# Design review: a minibinder against a Lactobacillaceae flavodoxin-like domain-containing protein

Target sequence: MDAIRYYSRTGNTEKLANMLGNQLKIEAKSIDTPLTGTVDRLYLGGGIYNLNVDERLKQFARNLDPKQVKEVFLFGTSGSLFTVGKQLTKILDQKHIKVAKDHLYLHGLMPKMGNINQHQQAEIKGFAKETVTE

Starting binder, 63 residues in three helices: QTREELSAEMNRLDRQQDAAGSREEFYRIFRERVRRLQAAGVFDEDDLREATAMARKRWRQRQ

The site on this flavodoxin-like protein consists mostly of loops. The binder's first helix lies against target Asn50 and Leu51 and reaches Gly79 and His107. Its second helix and the following loop cover target Leu81 and Phe82, while its third passes target Lys86, Thr83, His107, His119 and Glu123.

All structures and effects on binding are computed, not measured. Each round makes one or more replacements in the working design, the best sequence up to that point.

## The Leu51 and Leu81 loops of the target

Round 1 examines R3W. Predicted binding is greatly diminished. On the binder's first helix, Arg3 touches target Asn50 and Leu51 and hydrogen-bonds to the Leu51 backbone. Tryptophan keeps both neighbours but bonds to the Asn50 backbone instead, and binder Glu50 stops resting on target Thr83. The rigid ring may fit this loop less well than flexible arginine.

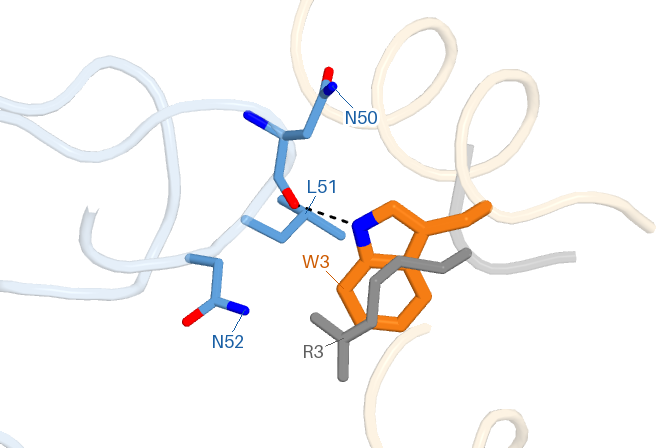
R3W beside target Asn50, Leu51 and Asn52, with the old side chain gray, the new one orange and target residues blue. The close-ups each come from a single predicted structure, whose polar contacts are dashed; the description keeps to bonds found in a majority of the models.

With F30V in place, the round 2 binder is predicted to fall far short of the working design. Phe30, on the binder's second helix, lies against target Leu81, which the shorter valine hardly reaches. Binder Ala51 gains contact with that leucine, but apparently cannot make up for the missing ring.

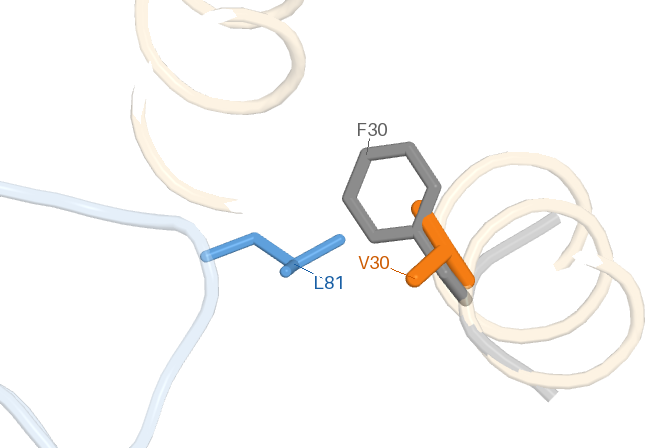
F30V beside target Leu81.

Round 3 considers R33I/A51F, and binding is expected to decrease sharply. Binder Arg33 hydrogen-bonds to the backbone of target Gly79 and leans on Leu81, which binder Ala51 only grazes. The variant cannot be placed reliably on the target. Crowding around Leu81 is plausible, though neither replacement can be singled out.

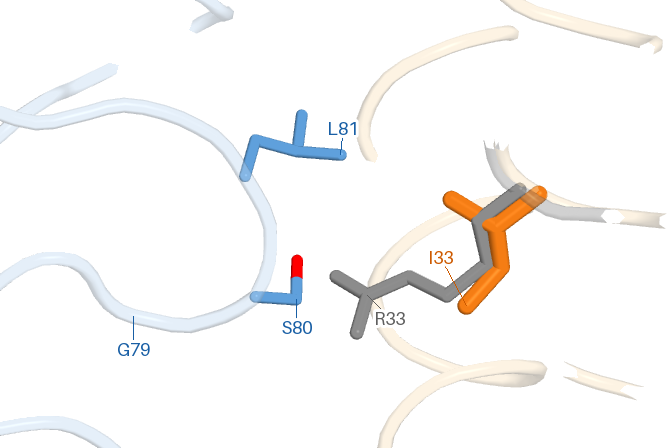
R33I with target Gly79, Ser80 and Leu81.

In modelled binding, F30K/D47H in round 4 is a step backward. Binder Lys30 largely gives up the phenylalanine's contact with target Leu81. On the binder's third helix, His47 stays against target Phe82 and Lys86, but lacks the negative charge with which aspartate forms a salt bridge to that lysine. Either loss could contribute.

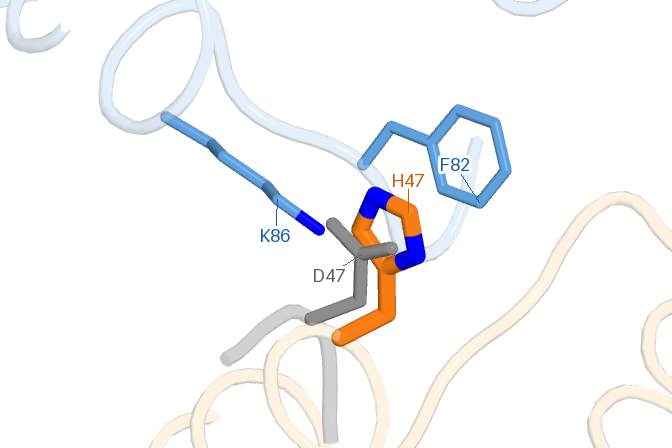
D47H with target Phe82 and Lys86.

The F43L variant of round 5 is predicted to bind worse. Phe43, in the loop after the binder's second helix, touches target Leu81 and Phe82, and so does leucine. The contacts do not explain the decline, although a broad aromatic ring may cover this hydrophobic pair more fully.

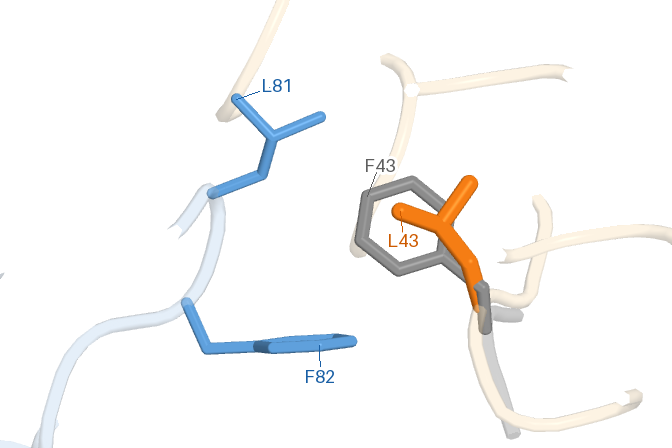
F43L against target Leu81 and Phe82.

## The Gly79 backbone and the His119 helix of the target

Once D14P/R33K is in the sequence in round 6, computed affinity is much lower. Binder Asp14 touches target Gly79 and hydrogen-bonds to His107, while binder Arg33 bonds to the Gly79 backbone. No dependable bound structure emerges for the variant. Proline removes the carboxylate and may distort the first helix, but its effect is not separated from the lysine's.

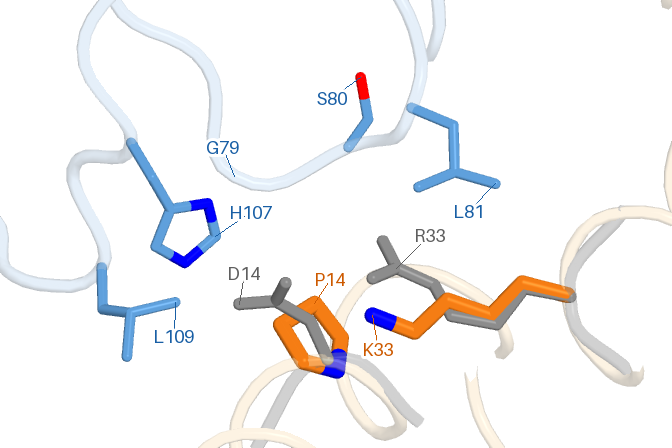
D14P/R33K laid onto the earlier design's pose, with target Gly79, Ser80, Leu81, His107 and Leu109.

Round 7 examines A51M/Q61H, both on the third helix. Predicted binding is much reduced. Binder Met51 reaches target Leu81 and Phe82, where alanine has little contact. Binder His61 bonds through its backbone to target His119 but loses glutamine's hydrogen bond to Glu123. Binder Asp14 and Arg58 also lose their bonds to target His107, suggesting that the added packing comes at a cost to polar contacts.

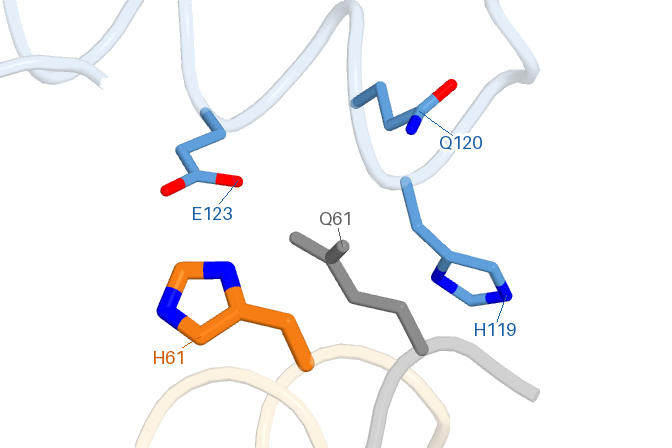
Q61H near target His119, Gln120 and Glu123.

## The hydrophobic patch and its margins

With D18Q/F43I in round 8, the binder is predicted to underperform the working design by a wide margin. Binder Asp18 grazes target His107 and Leu109, whereas glutamine finds no lasting partner here. Binder Ile43 keeps target Phe82 but loses Leu81, and binder Leu37 and Asp47 no longer rest on Phe82. New contacts form with target Leu51 and Leu81, so the patch seems to repack less favorably.

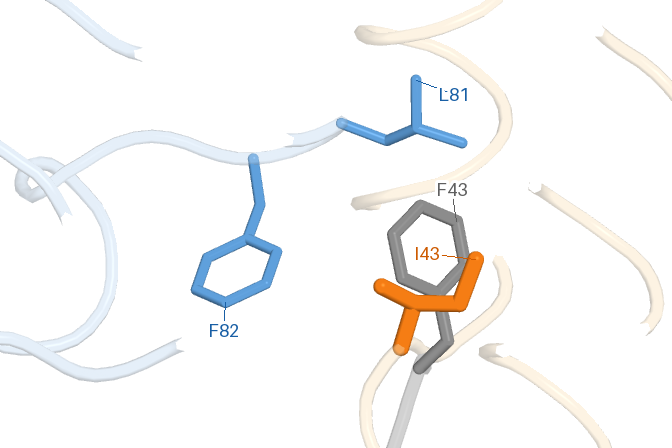
F43I beside target Leu81 and Phe82.

Round 9 considers L37F/Q63R, and binding is expected to drop steeply. Binder Phe37 keeps leucine's contacts with target Leu81 and Phe82 and adds Leu51, while binder Ser7 loses target Asn50. The binder's last residue has no stable contact in either form. The larger ring may wedge the surfaces apart, but the contacts alone do not explain so large a loss.

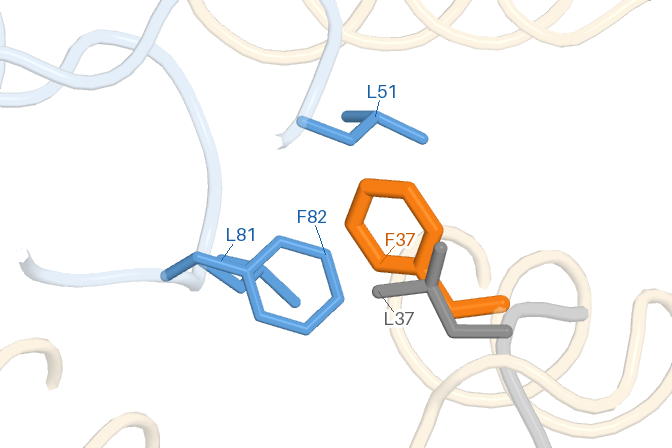
L37F among target Leu51, Leu81 and Phe82.

In computed binding, R3Y/D47Y in round 10 is a large step backward. It removes both the binder arginine that bonds to the backbone of target Leu51 and the aspartate that pairs with target Lys86. The variant's placement is uncertain, so a poor fit of bulky, neutral rings at these charged positions is only an inference.

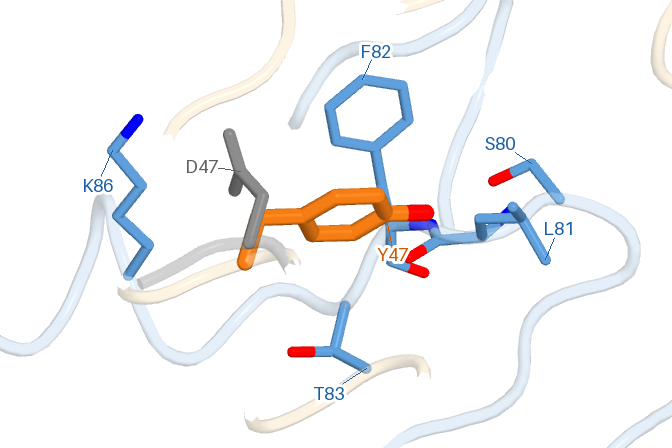
D47Y laid onto the earlier design's pose, with target Ser80, Leu81, Phe82, Thr83 and Lys86.

The R3F/Q61R variant of round 11 is predicted to bind less well. Binder Phe3 only brushes target Asn50 and Leu51, and its ring cannot supply arginine's hydrogen bond. Binder Arg61 bonds through its backbone to target His119 and touches Glu123 without forming a salt bridge, while binder Lys57 loses its own bridge to that glutamate. New bonds to the target backbone at Gly79 and Gly108 apparently do not compensate.

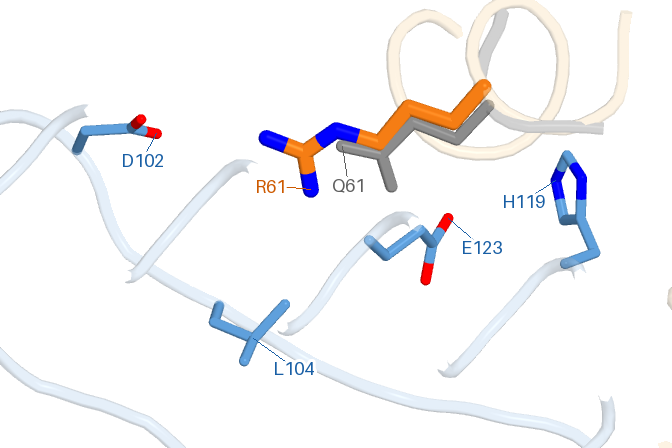
Q61R with the old binder laid onto the new pose, near target Asp102, Leu104, His119 and Glu123.

## The His107 strand of the target and nearby loops

Once E50T/M54D is in the sequence in round 12, predicted affinity is higher. Binder Glu50 and Met54, on the third helix, both contact target Thr83. After replacement, Thr50 has no lasting partner, and Asp54 touches and hydrogen-bonds to target His107. Binder Asp14 and Arg58 give up their bonds to that histidine, and Asp14 bonds to the backbone of target Gly108. A carboxylate suits a histidine partner, though the two replacements are not tested apart. Both enter the working design.

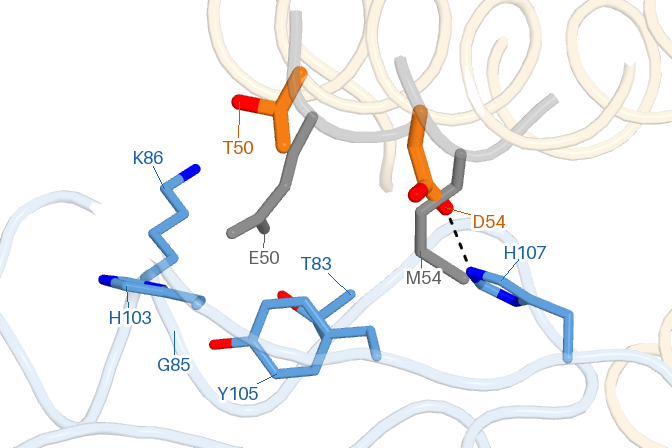
E50T/M54D with target Thr83, Gly85, Lys86, His103, Tyr105 and His107.

Round 13 examines R33M. Modelled binding is enhanced, and the replacement is carried forward. On the binder's second helix, Met33 gives up arginine's hydrogen bond to target Gly79 but lies against Ser80 as well as Leu81. Binder Met10 settles on target Leu51, and binder Asp14 regains its bond to target His107. A flexible, uncharged chain is probably easier to bury beside the leucine than a charged one.

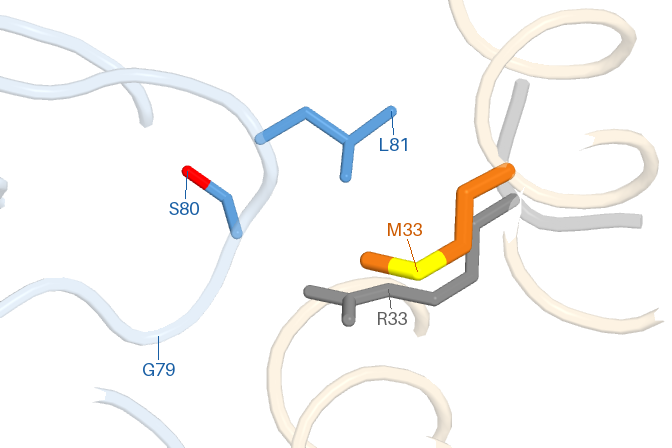
R33M with target Gly79, Ser80 and Leu81.

With D14K/D44K in round 14, the binder is predicted to do far worse than the working design. Binder Asp14 bonds to target His107 and Gly108, and binder Asp44 forms a salt bridge with target Lys86. With both charges reversed, no reliable bound arrangement is found. Lysine cannot accept those hydrogen bonds at position 14 and may repel the target's lysine at position 44.

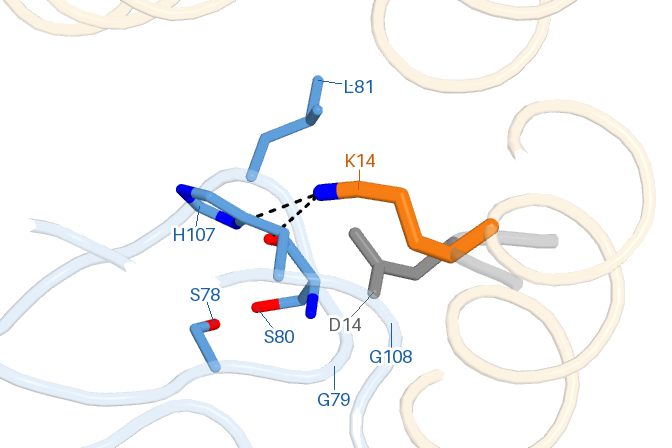
D14K near target Ser78, Gly79, Ser80, Leu81, His107 and Gly108.

Round 15 considers D14N alone, and binding is expected to decrease greatly. Binder Asn14 still touches target Gly79 but bonds to neither His107 nor the Gly108 backbone, and binder Asp54 also loses its bond to the histidine. Since asparagine is nearly the same size as aspartate, the result points to a need for the carboxylate itself.

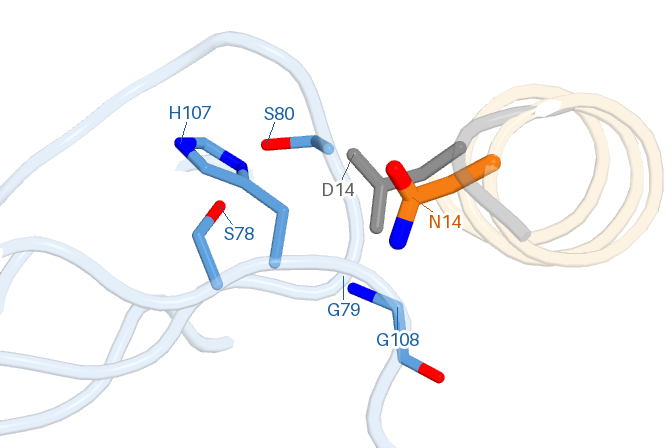
D14N near target Ser78, Gly79, Ser80, His107 and Gly108.

In predicted binding, R12E/D18Q in round 16 is an improvement, and both replacements join the working design. Binder position 12 has no persistent target contact before or after. Binder Asp18 rests on target Gly108, and the longer glutamine also reaches His107. Nearby, binder Asn11 shifts its packing from target Gly79 to Met110 and Pro111, and binder Arg15 bonds to the Met110 backbone. The first helix may sit better along this loop, though neither replacement earns the credit alone. D18Q also appears in round 8, where the loss may reflect its partner F43I or the different background.

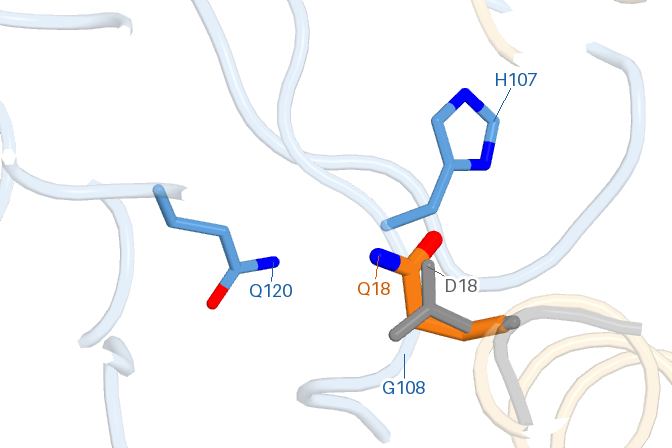
D18Q with target His107, Gly108 and Gln120.

## Packing around target Ser80 and Leu81

The M10Y/F43M variant of round 17 is predicted to bind far worse. Binder Met10 fits against target Leu51 and Ser80, and binder Phe43 covers target Leu81 and Phe82. The variant yields no trustworthy complex from which to read new contacts. Tyrosine may be too bulky at position 10, and removing the Phe43 ring may also hurt, as in round 5.

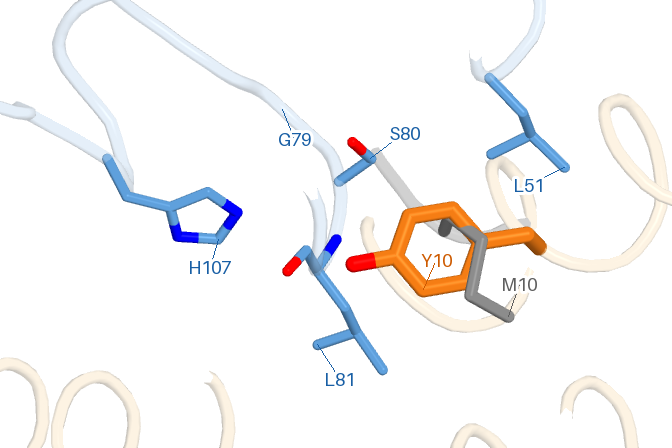
M10Y among target Leu51, Gly79, Ser80, Leu81 and His107.

Once F30V/R58M is in the sequence in round 18, expected affinity is much lower. Binder Met58 touches target His107 as arginine does, while binder Val30 again scarcely reaches target Leu81. Binder Asn11 loses target Met110 and Pro111, and binder Arg15 loses its bond to that loop. Round 2 makes the valine a likely contributor, leaving the effect of R58M unresolved.

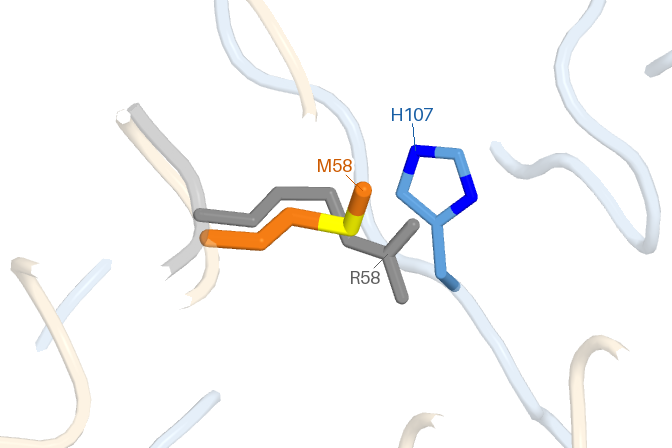
R58M beside target His107.

## The whole interface

The best design overall comes from round 16 and carries R12E/D18Q/R33M/E50T/M54D. It is predicted to bind far better than the starting binder, and its interface is modelled with confidence.

Final binder sequence: QTREELSAEMNELDRQQQAAGSREEFYRIFREMVRRLQAAGVFDEDDLRTATADARKRWRQRQ

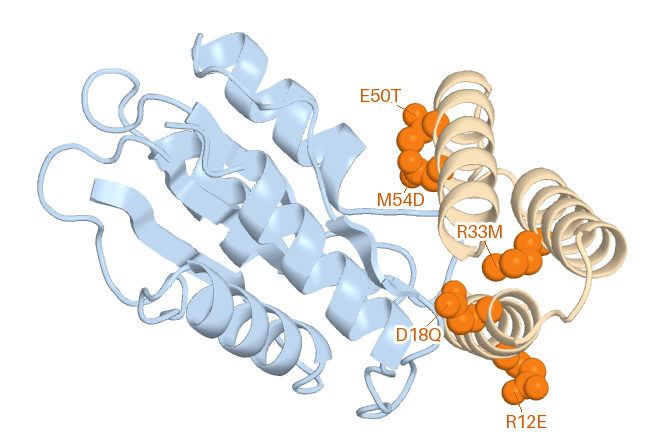
The whole final complex, with the target pale blue, the binder pale orange and side chains that differ from the start as orange spheres.

The predictions favor a closely fitted hydrophobic surface over target Leu81 and Phe82. On the binder, that means phenylalanine at 30 and 43, leucine at 37, methionine rather than arginine at 33, and a small alanine at 51. Beside it, binder Leu6, Ser7 and Met10 cover target Leu51, and binder Arg3 donates hydrogen bonds to the same loop.

The clearest polar preference is for aspartate at binder position 14, facing target His107 and the Gly108 backbone. Binder Asn11, Arg15 and Gln18 extend that contact as far as target Pro111, and the acids at binder positions 44 and 47 pair with target Lys86. E50T/M54D and R12E/D18Q are supported only as pairs, and binder Asp54 no longer shows a steady contact in the final complex, so its role is uncertain.

The predictions disfavor smaller aliphatic side chains at binder positions 30 and 43, loss of the carboxylate at 14, and aromatic rings at 3. On the weaker evidence of paired replacements, they also argue against extra bulk at 10, 37 or 51 and against removing the acids that face target Lys86.